# Side-chain swaps in a nanobody against a staphylococcal DUF7166 protein

The target was a DUF7166 domain-containing protein from Staphylococcus, possibly represented here by a single domain. The site combined a strand edge with a neighboring helical surface, and the binder was a 126-residue nanobody (VHH).

Target sequence: MEQEQKDVIQDIYTTLGTTVGDKATEYEHHFKEGHNEWTETVDREQNLQAIIEWAIQQIENNFDGVK

Starting binder sequence: QVQLVESGGALVQPGGSLRLSCAASGFSLSEYNVRWYRQAPGKEREWVAAILPDAGYATYEDSVKGRFTISRDDARNTVYLQMNSLKPEDTAVYYCAALRFLEITPNGMPVGEAHWGQGTQVTVSS

Backbone model:
């Protein structure tokens, strides 16, 4: 396993671990479309969803044959 | 070249039904969370429904649960919103957006890529 892939796994592990312990009720998500940027306030379920989607994307982008 | 196009908005009577479509060109929706938002005149844009990539898991804002159904057809690169039992308070411009989360900042904030459509008008009136 390449060092870059190990770093990606560590990042996912750390982010998920921090997320499990985070008990806030409101979170901000930042979005970009070209030069436009905006934020959205979301609840904890929506924040968990976004972090899970991010983790899936990290795996797909950095490891061949996943998906 | 990347584009989302909503269609299907119309004037309908209370209790009626309508199906909106959101078609993508220049990119594949299969990797994106697709959401519907709506904005009534003089109000802030609000989230309505979302459908996950691949798995098709769907979530809804409380006021539309049981009345609206979001679905995806990745082979046709299109997402739908079936709206039943329409009420005057559903009157709004409906937007679709394709989102995926690419980054978490050091503060733990998700950062996403988004593509927006231009909107389609839904009017529920006697």
């Amino acid at each position: 396993m390449e060092q870059e892939q190990k770093d990606v796994i560590q990042d996912i592990y750390t982010t998920l671990g921090t997320t499990v312990g985070d008990k806030a009720t409101e979170y901000e998500h930042h979005f970009k479309e070209g030069h436009n940027e905006w934020t959205e306030t979301v609840d904890r379920e929506q924040n968990l969803q976004a972090i899970i989607e991010w983790a899936i994307q990290q795996i797909e982008n950095n490891f061949d044959g996943v998906k | 070249q990347v584009q989302l196009v909503e269609s299907g908005g119309a004037l309908v009577q209370p209790g009626g039904s309508l199906r909106l479509s959101c078609a993508a060109s220049g990119f594949s929706l299969s990797e994106y969370n697709v959401r519907w938002y709506r904005q009534a005149p003089g109000k802030e844009r609000e989230w309505v429904a979302a459908i996950l990539p691949d798995a098709g898991y769907a979530t809804y804002e409380d006021s539309v649960k049981g009345r609206f159904t979001i679905s995806r057809d990745d082979a046709r690169n299109t997402v739908y919103l079936q709206m039943n039992s329409l009420k005057p308070e559903d009157t709004a411009v409906y937007y679709c957006a394709a989102l995926r989360f690419l980054e978490i900042t050091p503060n733990g904030m998700p950062v996403g890529e988004a593509h927006w459509g231009q909107g389609t008008q839904v009017t529920v009136s006697s």

Nothing was measured experimentally; all structures and effects on binding were computed. Each variant was built on the best design so far, called the parent, and ranked against it. Residues are numbered sequentially along each chain, not by an antibody scheme, and all swaps were in the binder.

## G112Y

Predicted binding improved greatly after G112Y. Glycine at this CDR3 position had formed only backbone hydrogen bonds, with target strand residues H30 and K32. Tyrosine kept these, laid its ring against target H29 and F31, and hydrogen-bonded to H29. Binder F101 gave up those two residues and gained target Q57. The benefit probably came from covering an aromatic patch without disturbing the strand pairing. This variant became the parent.

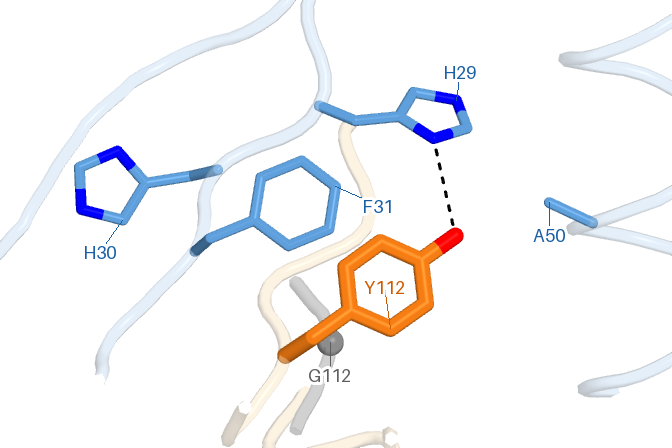
G112Y, with the old residue in gray, the new one in orange, and target H29, H30, F31 and A50 in blue. Throughout, dashed lines are the polar contacts of just the one model drawn; the discussion ignores those that don't recur across predictions.

## F101W

The F101W form was predicted to grip the target far less tightly. In CDR3, phenylalanine had rested on target helix residues E53, W54 and Q57. Tryptophan lay against target A50, E53 and W54 and hydrogen-bonded to Q57. These contacts did not explain the loss, although the larger ring may have fitted poorly.

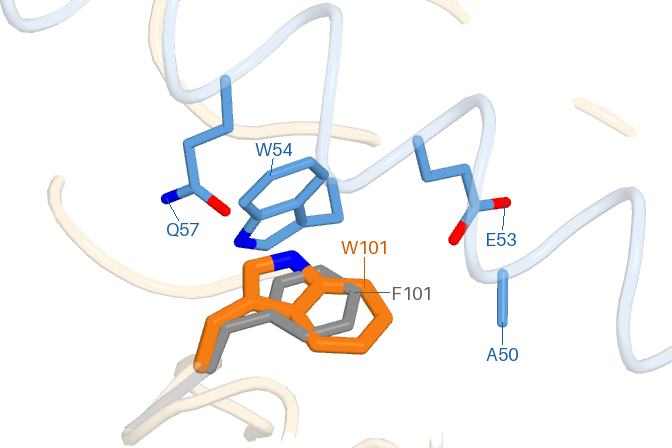
F101W beside target A50, E53, W54 and Q57.

## I104T

With I104T, the modelled complex was much less stable. The CDR3 isoleucine had leaned on target W54, whereas the threonine variant could not be placed reliably. A smaller, polar side chain was presumably a poor partner for the indole ring.

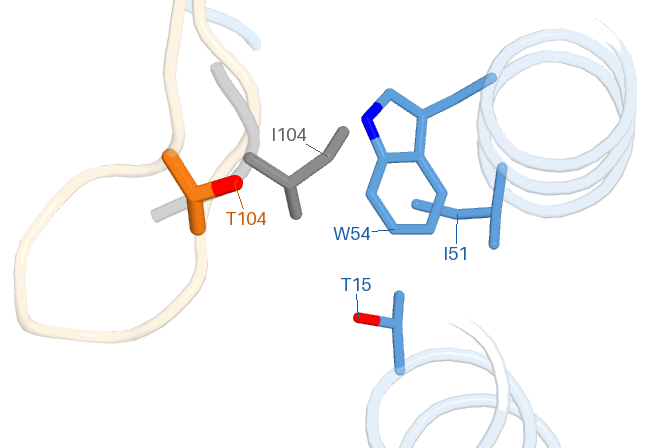
I104T with target T15, I51 and W54.

## A55G, P110I and A114I

Computed binding fell sharply after A55G, P110I and A114I. In CDR2, G55 lost alanine's marginal contact with target E60. In CDR3, I110 kept the backbone bond to target H30 and the contact with H29, but exchanged I51 for A50. Binder I114 added contacts with target F31 and W38, which binder L99 and W116 respectively lost. No single swap could be blamed.

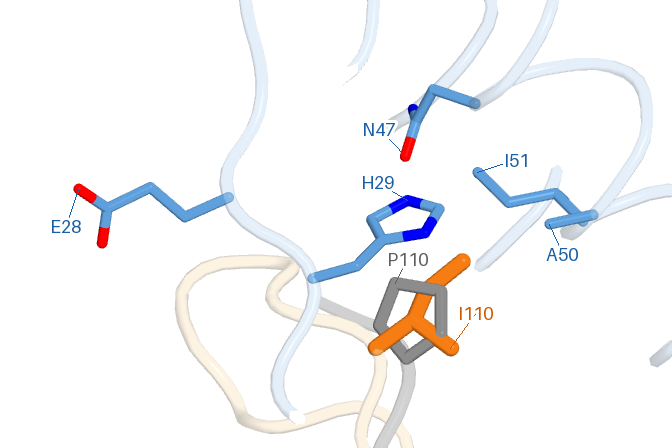
P110I among target E28, H29, N47, A50 and I51.

## A55Y

The A55Y form was expected to hold the target about as tightly as the parent. Alanine had only grazed target E60, while tyrosine lay against E60 and the terminal K67. Extra contact in this probably exposed region brought no evident advantage, and the swap was not kept.

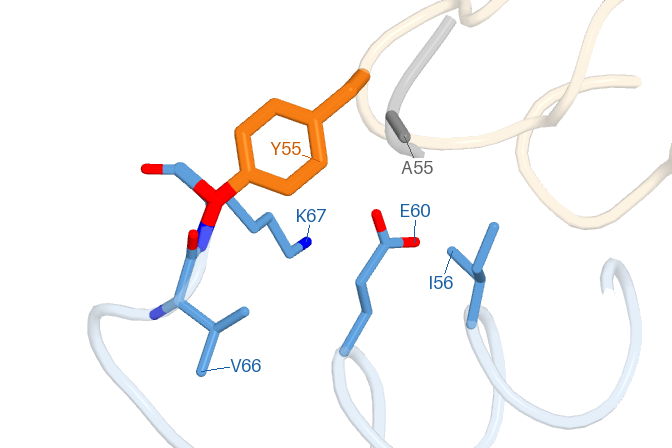
A55Y near target I56, E60, V66 and K67.

## P110Y

Once the binder carried P110Y, the complex was predicted to be far less stable. Proline had sat against target H29 and I51, its backbone bonded to H30. With tyrosine, the binding geometry was uncertain. Losing proline's backbone constraint may have unsettled CDR3, with the added bulk a possible further cost.

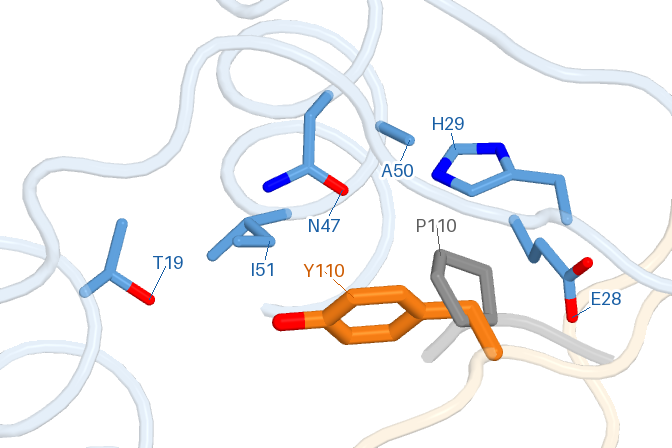
P110Y with target T19, E28, H29, N47, A50 and I51.

## F101L, E113Q and H115R

Modelled binding was greatly reduced after the CDR3 swaps F101L, E113Q and H115R. L101 retained target W54 but lost E53 and Q57, and binder Y112 lost its hydrogen bond to target H29. Q113 turned a faint contact with target K32 into a hydrogen bond to its backbone, while R115, like histidine, hardly reached target E33. Poorer coverage of the helix was a plausible cause, though not an isolated one.

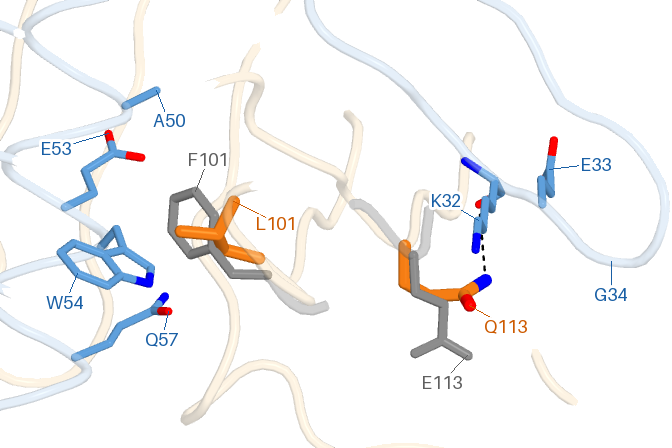
F101L and E113Q with target K32, E33, G34, A50, E53, W54 and Q57.

## N107H

The N107H form had about the same predicted grip as the parent. This CDR3 asparagine had no persistent target contact, and histidine merely brushed target T18, suggesting a position outside the main interface. N107 was retained.

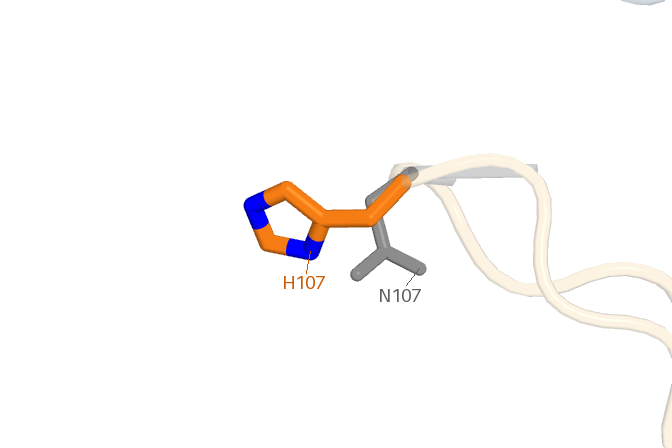
N107H, with no target residue close enough to be drawn.

## L52P, L102G and N107D

With L52P, L102G and N107D, the computed complex was much less stable. In the parent, L52 of CDR2 had contacted target E53, L102 of CDR3 had skimmed target K32, and N107 had no steady partner. The variant had no dependable placement. Proline and glycine may have altered the loop shapes, but the three effects could not be separated.

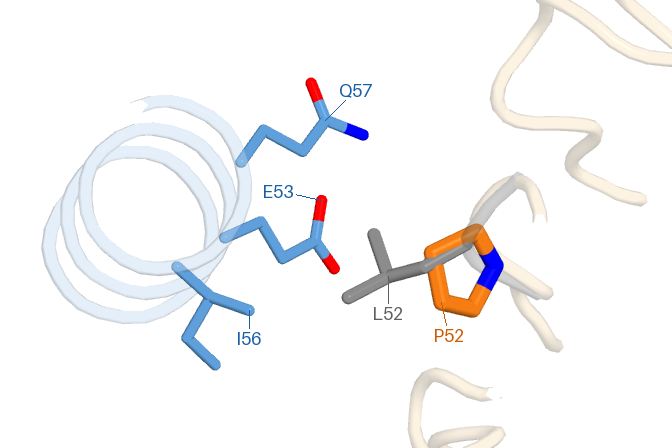
L52P, with the variant laid onto the parent's pose, beside target E53, I56 and Q57.

## F101H, I104L and E113Q

Predicted binding was essentially unchanged after F101H, I104L and E113Q. H101 kept a ring against target E53 and W54, added A50, and made a backbone hydrogen bond with Q57. L104 retained target W54 and added T15. Q113 again bonded to the backbone of target K32, while binder Y112 lost its hydrogen bond to target H29. A compact ring and an aliphatic side chain seemed acceptable substitutes, although gains and losses may have cancelled. None of the swaps was kept.

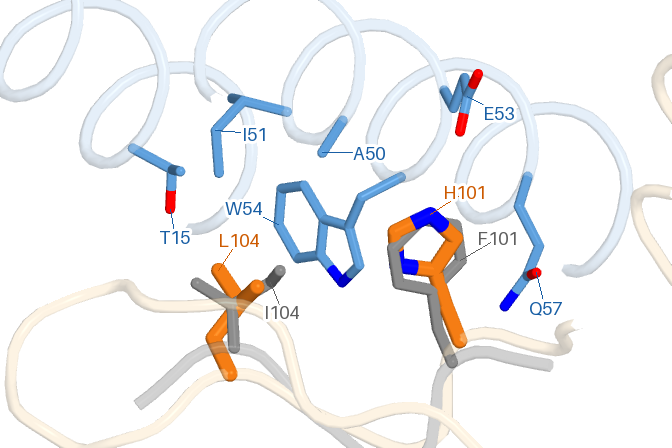
F101H and I104L with target T15, A50, I51, E53, W54 and Q57.

## P53A

The P53A form was predicted to grip the target more tightly. The CDR2 proline had rested on target Q57, whereas alanine made no lasting contact. Binder W47 gained a contact with target Q46, and binder N33 lost its hydrogen bond to target E53. The contacts offered no clear explanation; the loop may have settled better without proline. This variant became the parent.

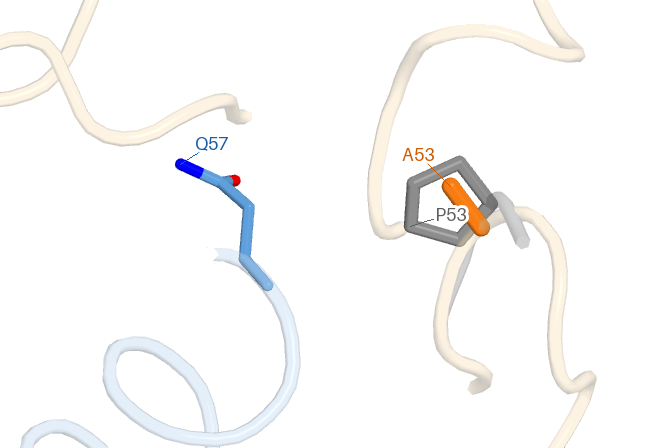
P53A beside target Q57.

## A53S

With A53S, the modelled complex was about as stable as before. Neither small side chain engaged the target steadily. The contact between binder W47 and target Q46 disappeared, suggesting that it mattered little. A53 was retained.

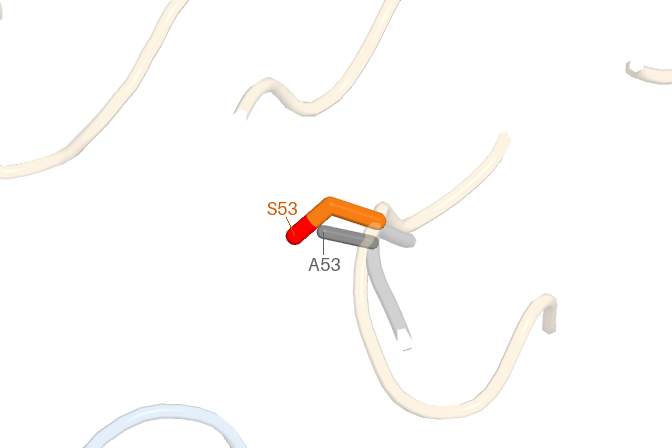
A53S, with no target residue near enough to be shown.

## D54G, V111I and A114I

Computed binding improved after D54G, V111I and A114I. In CDR2, D54 had formed a salt bridge with target K67 but also sat against the like-charged E60; glycine removed both the attraction and the repulsion. In CDR3, I111 contacted target H30 and K32 as valine had. I114 kept alanine's backbone bond to target K32 and took over target F31 and W38 from binder L99 and W116.

Charge relief and hydrophobic coverage could both have helped, but neither was isolated, and A114I had also appeared in a much poorer combination. All three swaps were carried forward.

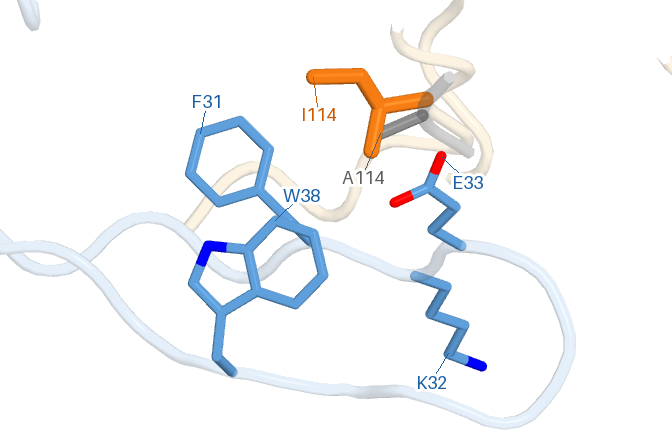
A114I with target F31, K32, E33 and W38.

## A55R

The A55R form was expected to bind about as tightly as the new parent. A55 had made a backbone hydrogen bond with target E60. Arginine instead lay along target K67 and formed no salt bridge with E60. The swap was not kept.

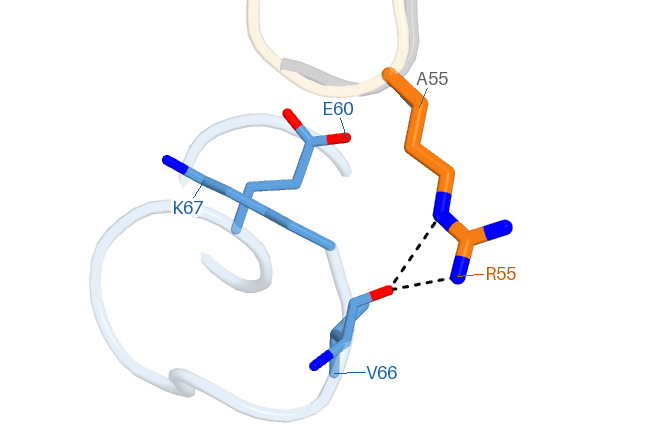
A55R near target E60, V66 and K67.

## L102F

Adding L102F made the predicted complex far less stable. Leucine had scarcely met target K32, and phenylalanine made fuller contact with it. That change did not account for the loss; the ring might have disturbed the conformation of CDR3.

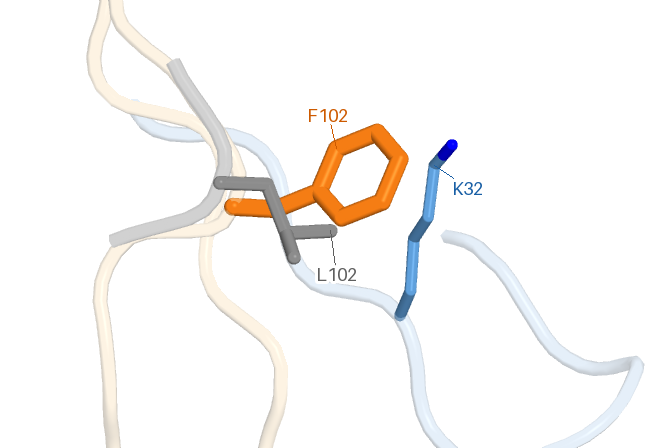
L102F beside target K32.

## P110T

Modelled binding dropped steeply after P110T. Threonine preserved both the contact with target H29 and the backbone bond to H30. With these unchanged, the likelier cause was the loss of proline's ring, which may have held CDR3 in shape for strand pairing.

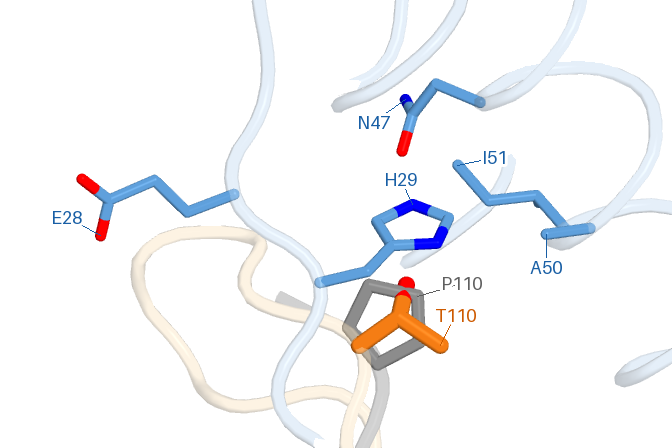
P110T among target E28, H29, N47, A50 and I51.

## A55K

The A55K form held the target about as tightly as the parent in the prediction. The backbone hydrogen bond with target E60 gave way to a glancing contact. As with arginine, a positive charge near this glutamate yielded no salt bridge, and A55 stayed.

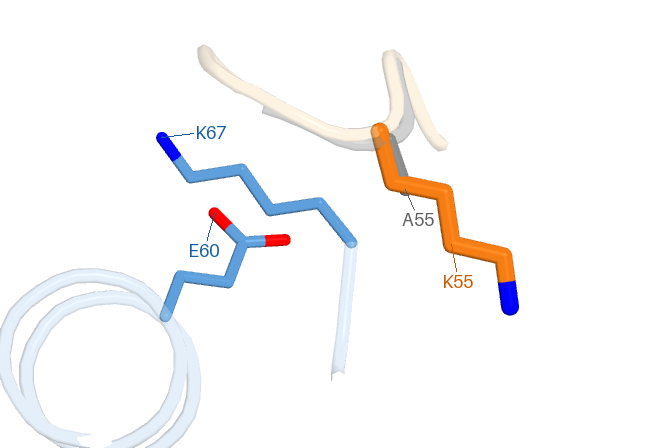
A55K near target E60 and K67.

## P110L

With P110L, the computed complex was less stable. Leucine kept proline's interactions with target H29 and H30 and also reached A50, I51 and W54. This hydrophobic contact may have softened the penalty relative to threonine or tyrosine, but it did not make up for losing proline.

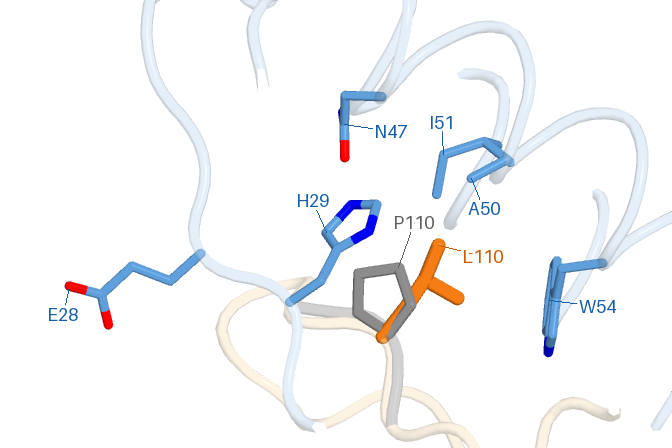
P110L with target E28, H29, N47, A50, I51 and W54.

## Final design: P53A, D54G, V111I, G112Y and A114I

The best design carried these five swaps. It ranked far above the start in predicted binding, and its interface was modelled with confidence.

Final binder sequence: QVQLVESGGALVQPGGSLRLSCAASGFSLSEYNVRWYRQAPGKEREWVAAILAGAGYATYEDSVKGRFTISRDDARNTVYLQMNSLKPEDTAVYYCAALRFLEITPNGMPIYEIHWGQGTQVTVSS

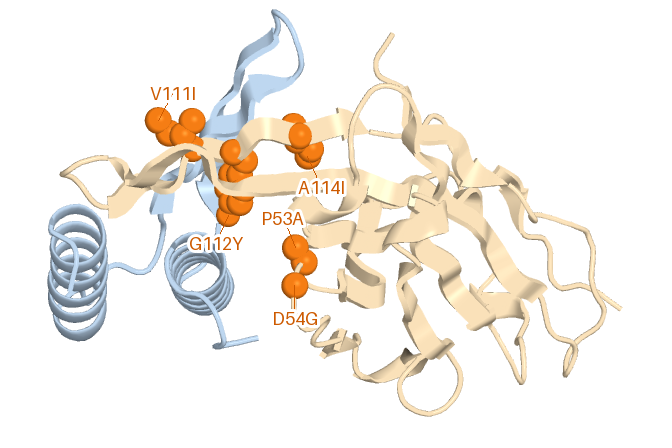
The whole final complex, with the target in pale blue, the binder in pale orange, and side chains that differ from the start as orange spheres.

The predictions favored a binder whose CDR3 paired with the target strand at H30 and K32 through the backbones of positions 110, 112 and 114. Proline was preferred at 110, and tyrosine at 112, covering target H29 and F31, gave the clearest gain. Isoleucines at 111 and 114 suited the strand surface, though they were supported only in combination. On the helical surface around target W54, the predictions favored a compact aromatic ring at binder position 101 and an aliphatic side chain at 104.

In CDR2, they favored alanine or serine over proline at 53, and possibly removal of the acid at 54, next to target E60. Binder positions 55 and 107 were indifferent to the single swaps tried. The changes to avoid were replacing P110, enlarging F101 or L102, and placing a small polar residue at 104. Additional contact alone was not a reliable sign of better predicted binding.